Interviewer: The target is a bacterial Pleckstrin homology domain-containing protein from Cyanophyceae.

Target sequence: MNLTLTADTFSVELEPMERFWAFHLGARIDIPRAHIQSVSSTMPPLSWRVLRAPGTGLPWLVAGTFYTELGREFWYITQRDRVLTLDLTSQDYYKRLILTVEDPSAWIAQLQPLL

Starting binder: DREEERRGYFLIYLSLEDLEDQLRAAARGSDSPAVRAAYYGMISFIEELKEKIREFLEVDDDDEELEELEEDIEEFLDELEVAKIALFLFLMSQ

A model of the two together, with the target as the first chain:
Amino acid sequence: MNLTLTADTFSVELEPMERFWAFHLGARIDIPRAHIQSVSSTMPPLSWRVLRAPGTGLPWLVAGTFYTELGREFWYITQRDRVLTLDLTSQDYYKRLILTVEDPSAWIAQLQPLL
Amino acid sequence: DREEERRGYFLIYLSLEDLEDQLRAAARGSDSPAVRAAYYGMISFIEELKEKIREFLEVDDDDEELEELEEDIEEFLDELEVAKIALFLFLMSQ
Repeated sequence: MNLTLTADTFSVELEPMERFWAFHLGARIDIPRAHIQSVSSTMPPLSWRVLRAPGTGLPWLVAGTFYTELGREFWYITQRDRVLTLDLTSQDYYKRLILTVEDPSAWIAQLQPLL
Repeated sequence: DREEERRGYFLIYLSLEDLEDQLRAAARGSDSPAVRAAYYGMISFIEELKEKIREFLEVDDDDEELEELEEDIEEFLDELEVAKIALFLFLMSQ
């Protein structure tokens, strides 16, 4: 998974196996930087629904498109203690992204001042 | 609890609608008849699963009928996991 930040855009690029596990046919999720409402390391509670939704719901991998009270979300979680959580606008296709990344604290430090 | 189960299946139904939309978009973007047929096969399966979930959500107080529908839905969900693997292996071979 490659995360990039430009002046205008935050981008998530999925490797082929990540698209497979998430059952996500698109390779790329692009978010206007101004649409990021908050950033954190908050992990949501997991329910039986994630095990049966389209995508993958294993103890070591929760990946796919999920619906919650916030609406449509994209999750790719391989380490529950190393997540980057992005809350987006109501206009965005995904209302929240939850992604295991190498250094969530570094991303939070980089993104937080721009909110 | 039946309310929590209904809510869970409703949220799965919404995820299936998103998946179907992605599959239709991918089919429209493909020039290969074999690839389009694979996408439409998956779409047809998802529509059957969505119908079974709708039936479950419409039944009020018949525990036997709800149990039968639940068994069918869970079998369809298991088959969907197999079909997902088969589709991606096919696509990677193209």

Designer: Every structure and outcome here comes from computed predictions of the interface, not from measurement.

Interviewer: What happens with Ser15→Ala + Gln22→Leu + Lys84→Gly in the binder?

Designer: Ser15, in the first helix, rests against target Pro54 and hydrogen-bonds to the Thr65 backbone. Nearby Gln22 bonds to the backbone of target Leu25, while Lys84, in the third helix, meets target Phe23 and bonds to the Gly55 backbone. The mutant ranks worse than the starting design, our reference, and has no reliable predicted placement. Removing three hydrogen-bonding side chains at once may leave too little to orient it.

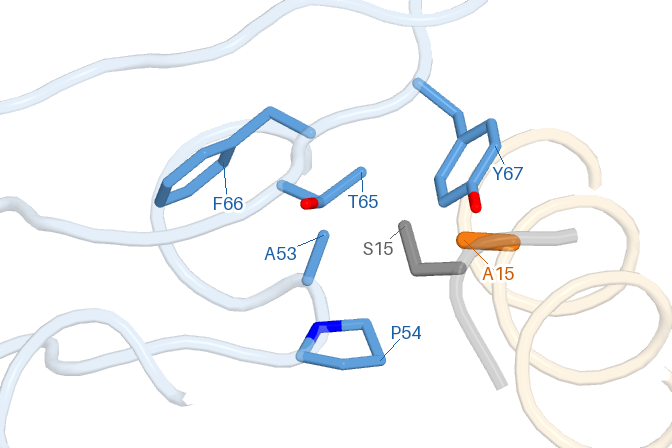
Ser15→Ala near target Pro54 and Thr65, with the old side chain gray, the new one orange and target residues blue. These views use one predicted model apiece and draw its polar contacts as dashes; some don't hold up in repeat predictions, and the text doesn't count them.

Interviewer: And Ser15→Glu + Leu87→Met + Phe88→Leu?

Designer: Besides Ser15, this alters the third helix, where Leu87 grazes target Phe23 and Phe88 lies against Arg19, Phe20, Phe23 and Leu25. The modelled interface deteriorates, leaving the docking uncertain. Glutamate may crowd position 15, or leucine may cover the aromatic patch less fully.

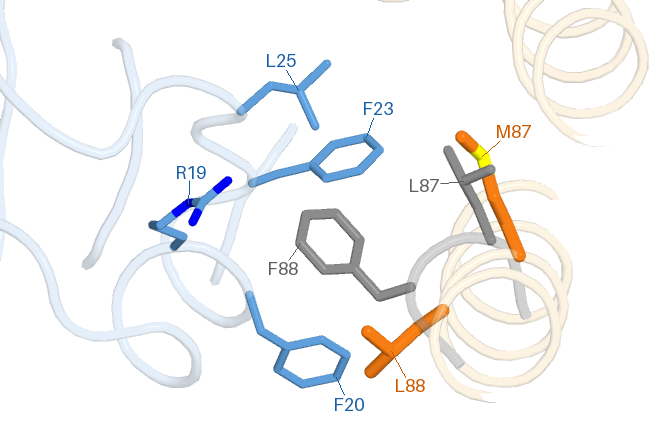
Phe88→Leu and Leu87→Met, superposed beside target Arg19, Phe20, Phe23 and Leu25.

Interviewer: What about Glu5→Ile + Glu81→Leu + Lys84→Tyr?

Designer: Glu5 brushes target Trp48, Glu81 brushes Gly55, and Lys84 has its bond to the Gly55 backbone. This ranks worse, with no dependable arrangement. Three charged side chains become largely hydrophobic, and I suspect the target's exposed backbone prefers polar partners.

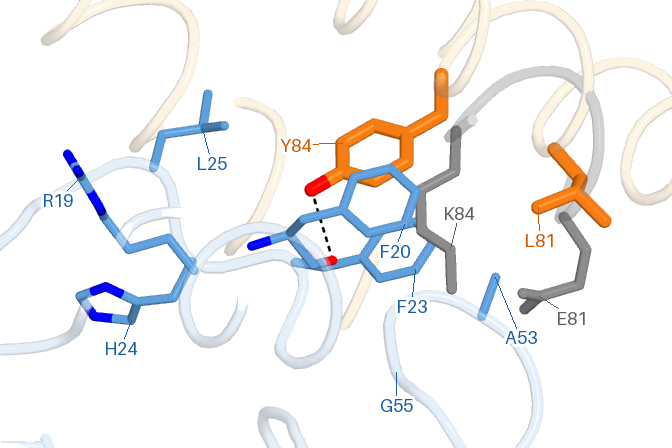
Lys84→Tyr and Glu81→Leu near target Phe20, Phe23 and Gly55.

Interviewer: How does Ser15→Ala fare alone?

Designer: It removes only the hydroxyl from the serine beside target Pro54 and Thr65. The mutant ranks worse, and its position on the target becomes unclear. This starting interface apparently depends on that hydrogen bond to the strand's backbone.

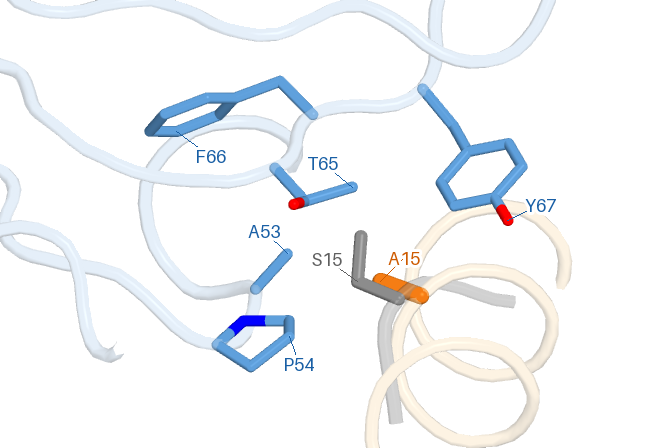
Ser15→Ala beside target Pro54, Thr65, Phe66 and Tyr67.

Interviewer: What does Gln22→Arg do?

Designer: Gln22 has its one bond to the backbone of target Leu25. With arginine, the modelled interface improves. Arg22 leans on target Phe23 and hydrogen-bonds to its backbone, to Thr65 and to Tyr93. Its reach and multiple donors probably let it tie these regions together. The binder's neighbouring contacts shift too: Asp18 loses its bonds to target Arg72 and Tyr93, Ser15 now bonds to the Tyr67 backbone, and Leu23 moves from target Leu25 to Phe23. This becomes the reference.

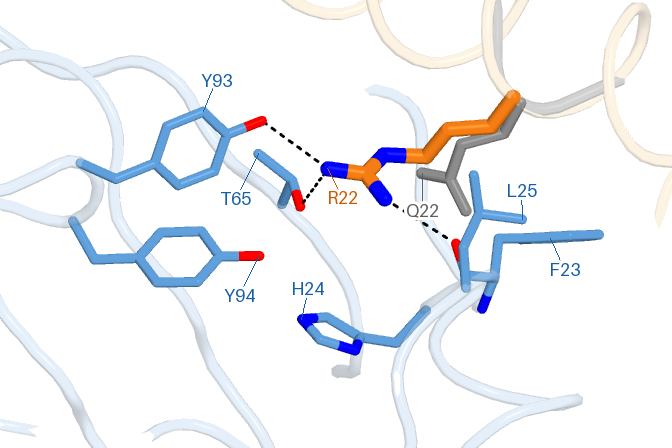
Gln22→Arg, superposed among target Phe23, Leu25, Thr65 and Tyr93.

Interviewer: From there, Glu5→Asp + Asp78→Arg + Phe88→Trp?

Designer: In this reference, Glu5 forms a salt bridge with target Arg49, Asp78 forms one with Arg52, and Phe88 nestles against Met17, Phe20 and Trp21. The mutant ranks far worse, and no trustworthy complex emerges. Placing arginine opposite target Arg52 probably causes repulsion, though the bulkier tryptophan or shorter acid could contribute.

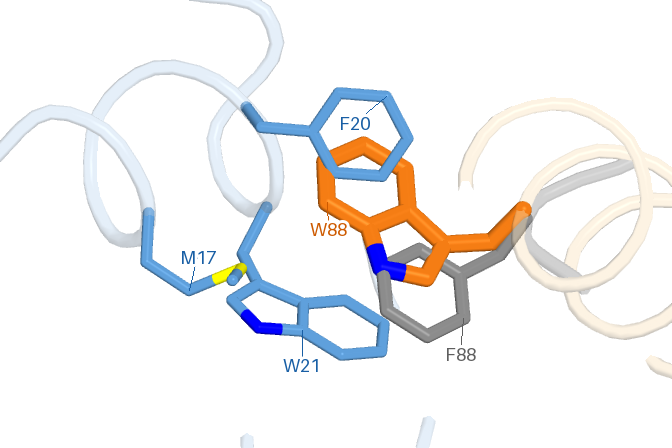
Phe88→Trp, superposed beside target Met17, Phe20 and Trp21.

Interviewer: And Ser15→Asn + Glu74→Met + Leu77→Ile?

Designer: Ser15 sits between target Pro54 and the Tyr67 backbone. Glu74 touches target Trp48 and holds Arg52 through a salt bridge and a backbone hydrogen bond, while Leu77 also contacts Arg52. The modelled interface deteriorates sharply, with no settled placement. Methionine cannot pair with a charge, and asparagine may fit poorly where serine sat.

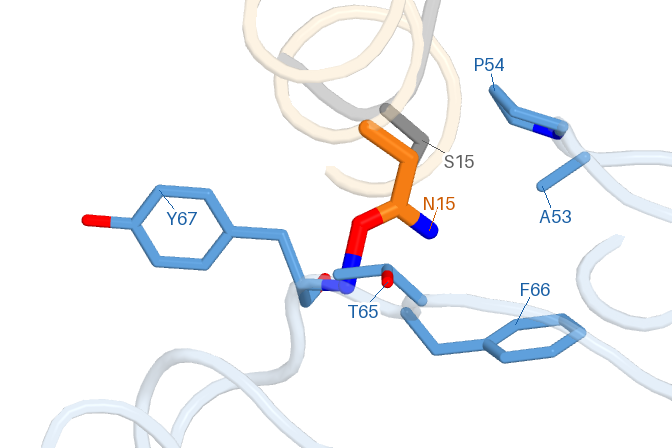
Ser15→Asn near target Pro54, Thr65 and Tyr67.

Interviewer: What comes of Glu17→Asn + Glu67→Asp?

Designer: Neither binder glutamate makes lasting contact with the target. The ranking is about the same. The replacements also stay clear of it, which presumably explains why they matter little. We keep the reference.

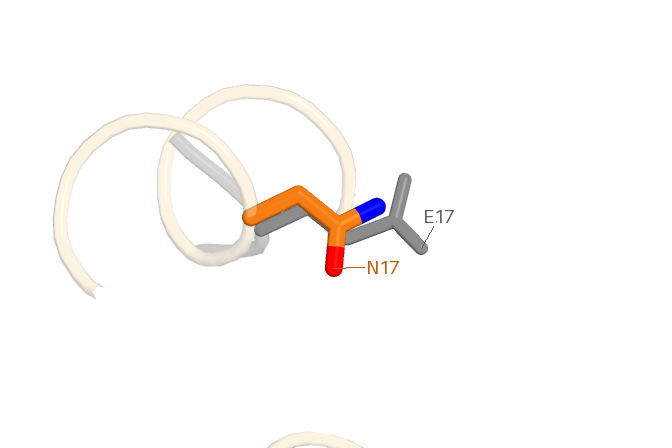
Glu17→Asn, with no target residue close enough to draw.

Interviewer: How about Ser15→Lys + Ile85→Thr?

Designer: Ser15 again gives up its place by target Pro54 and Tyr67, and Ile85 touches target Leu58. The result ranks far worse and lacks a convincing docking. Mutants with glutamate, asparagine or lysine at 15 have all lost ground, suggesting limited room, although each carries other swaps. Here threonine also reduces the hydrophobic surface at 85.

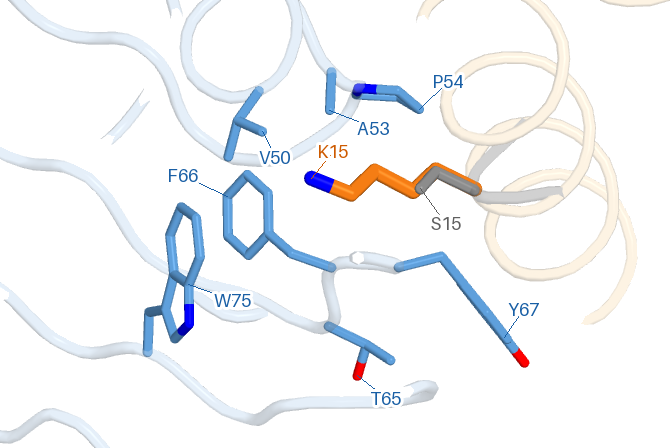
Ser15→Lys, superposed near target Pro54, Phe66 and Tyr67.

Interviewer: What follows from Arg7→Lys + Leu23→Ile?

Designer: In the first helix, Arg7 only skims target Glu69, and Leu23 contacts target Phe23. This mutant ranks better. Lys7 makes a salt bridge with Glu69, Ile23 keeps the Phe23 contact, and the binder's Lys84 gains target Trp21. The new charge pair may help, but the swaps cannot be separated. Both enter the reference.

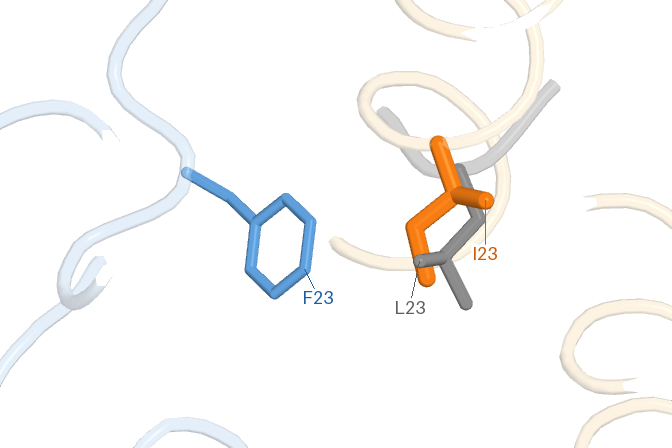
Leu23→Ile beside target Phe23.

Interviewer: And Leu14→Phe + Leu16→Ile + Asp78→Ser?

Designer: Leu14 lies against target Tyr67, Leu16 against Pro54, and Asp78 pairs with Arg52. The modelled interface deteriorates. Phe14 still meets Tyr67, but Ile16 and Ser78 lose steady contact, and the binder's Glu74 drops its backbone bond to Arg52. A looser hold around that arginine is a plausible cause.

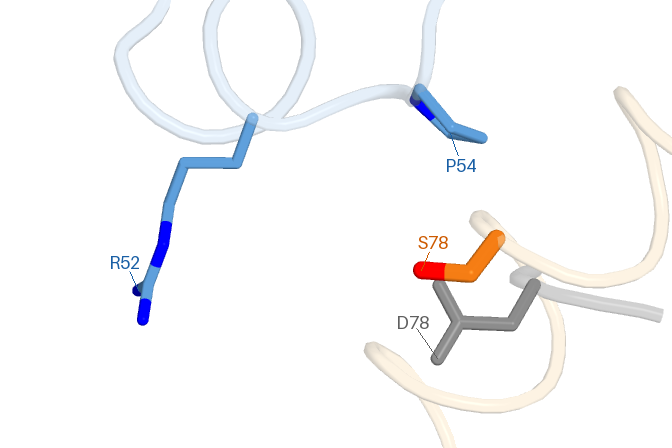
Asp78→Ser near target Arg52 and Pro54.

Interviewer: What about Arg22→Lys + Leu77→Glu?

Designer: Arg22 bonds to target Phe23, Thr65 and Tyr93, while Leu77 now hardly reaches Arg52. The pair ranks worse. Glu77 gains a salt bridge to Arg52, but Lys22 keeps only Thr65 of those hydrogen bonds, and the binder's Glu5 and Glu70 lose their bridges to target Arg49. Lysine's single amino group probably cannot replace arginine's network.

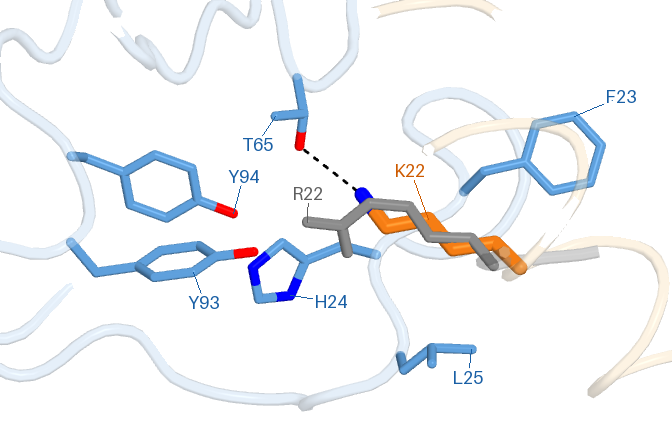
Arg22→Lys among target Phe23, Leu25, Thr65 and Tyr93.

Interviewer: How does Gly8→Asp + Leu11→Tyr + Ser15→Ala turn out?

Designer: Gly8 has no stable target contact, Leu11 touches target Tyr67 and Thr68, and Ser15 bonds to the Tyr67 backbone. The modelled interface improves. Asp8 hydrogen-bonds to target Ser47 and forms a salt bridge with Arg49. Tyr11 keeps the leucine's contacts and adds a bond to the Glu69 backbone, while Ala15 just grazes the strand. Alanine alone set back the starting design, so the anchors added since may make serine's bond dispensable. All three swaps carry forward.

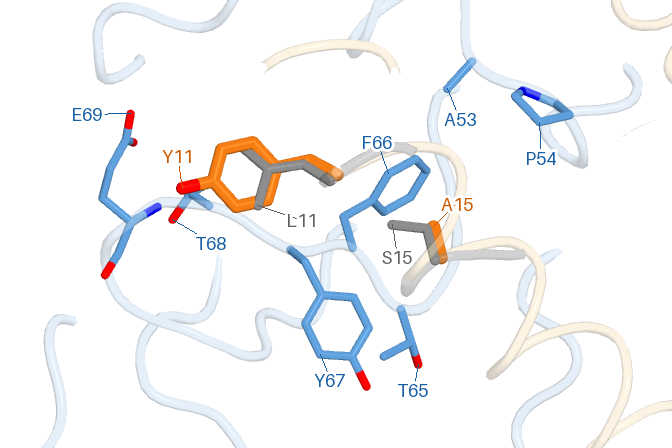
Leu11→Tyr and Ser15→Ala along target Thr65, Phe66, Tyr67, Thr68 and Glu69.

Interviewer: And Glu5→Val + Glu74→Asp + Leu91→Lys?

Designer: Glu5 pairs with target Arg49, Glu74 with Arg52, and Leu91 touches Phe20. The ranking holds roughly level. Both salt bridges disappear, although Val5 still touches Arg49 and Lys91 still touches Phe20. Other binder residues may compensate: Glu70 regains a bridge to Arg49, and Tyr39 and Met42 reach target Phe23. The reference stays.

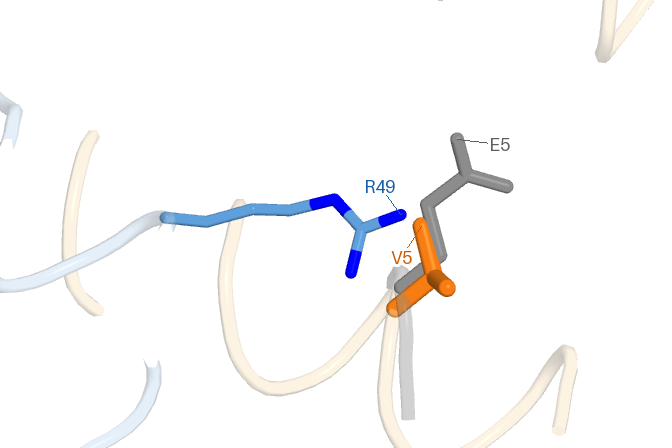
Glu5→Val beside target Arg49.

Interviewer: What happens with Lys7→Arg + Ile23→Ala + Glu81→Asp?

Designer: Lys7 bridges to target Glu69, Ile23 touches Phe23, and Glu81 rests on Gly57. The mutant ranks better. Arg7 loses the bridge and Ala23 retains the contact, while Asp81 hydrogen-bonds to the backbone of target Gly55, Thr56 and Gly57. The shorter acid seems well placed to accept bonds from this loop's amides. The binder's Met42 also reaches target Phe23, perhaps through space that alanine frees, and Ala15 settles against Phe66. No swap is isolated, and together they make the new reference.

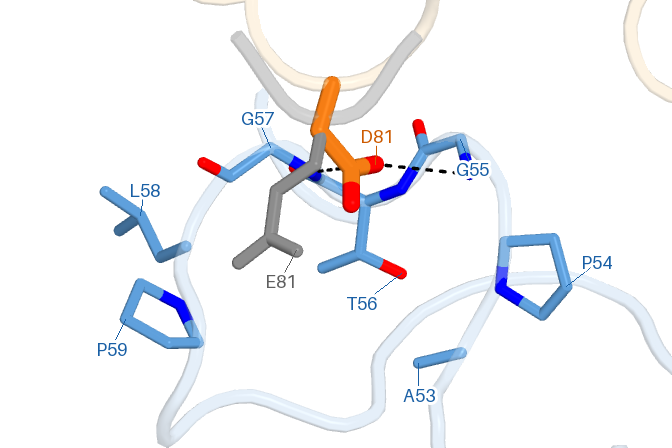
Glu81→Asp at the target loop containing Gly55, Thr56 and Gly57.

Interviewer: And Ser32→Asn + Asp72→Glu + Leu87→Phe?

Designer: Ser32, in a loop, and Asp72, in the third helix, have no regular target partners, while Leu87 lies against target Phe20 and Phe23. The modelled interface deteriorates. Phe87 keeps both partners, the other two remain uninvolved, and the binder's Ala15 loses target Phe66. The larger ring might nudge the binder, but the contacts offer no clear explanation.

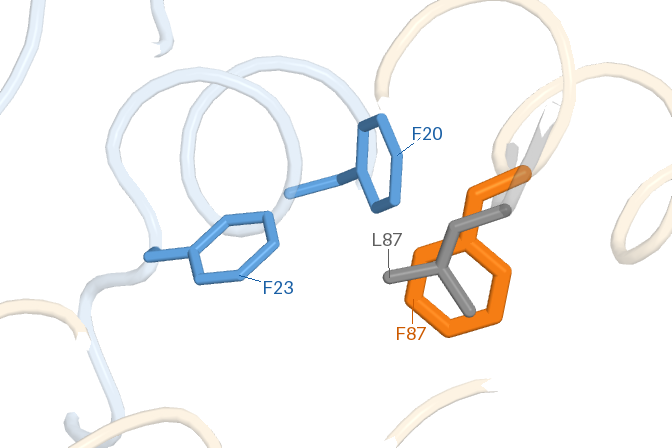
Leu87→Phe beside target Phe20 and Phe23.

Interviewer: Which design comes out on top?

Designer: The reference carrying Gly8→Asp + Leu11→Tyr + Ser15→Ala + Gln22→Arg + Leu23→Ala + Glu81→Asp. It ranks far better than the start, and its interface is predicted with confidence.

Final binder: DREEERRDYFYIYLALEDLEDRARAAARGSDSPAVRAAYYGMISFIEELKEKIREFLEVDDDDEELEELEEDIEEFLDELDVAKIALFLFLMSQ

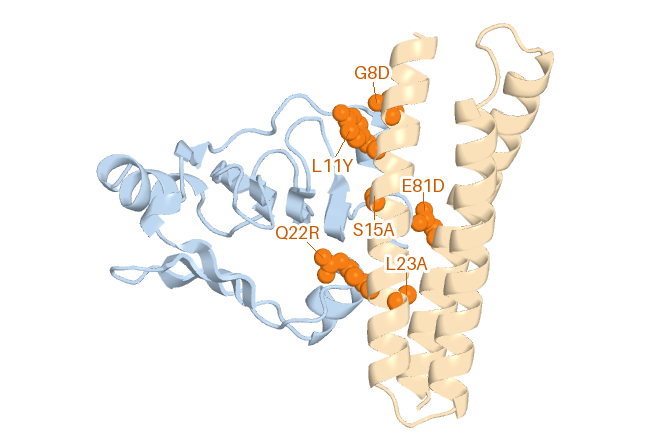
The whole final complex, with the target pale blue, the binder pale orange and side chains that differ from the start as orange spheres.

Interviewer: So what does this target want from a binder?

Designer: The predictions favor two helices that combine polar anchors with hydrophobic cover. On the first, arginine at 22 links target Phe23, Thr65 and Tyr93, and it is the only gain traced to a single swap. Aspartate at 8 suits target Ser47 and Arg49, tyrosine at 11 follows Tyr67 through Glu69, and a small residue fits at 15.

On the third helix, they favor aspartate at 81 and lysine at 84 for the backbone of the target's Gly55 loop, with acids facing Arg52. Leu87 and Phe88 cover the target's aromatic patch of Phe20, Trp21 and Phe23, helped by Ala23 and Met42. The binder's salt bridges from positions 5, 7 and 74 appear negotiable when other contacts compensate.

Mostly on evidence from combined swaps, the predictions discourage larger side chains at 15, 87 or 88, lysine at 22, a positive charge opposite target Arg52, and giving up Asp78 or Lys84. They also caution against removing Ser15's hydrogen bond before other anchors are in place.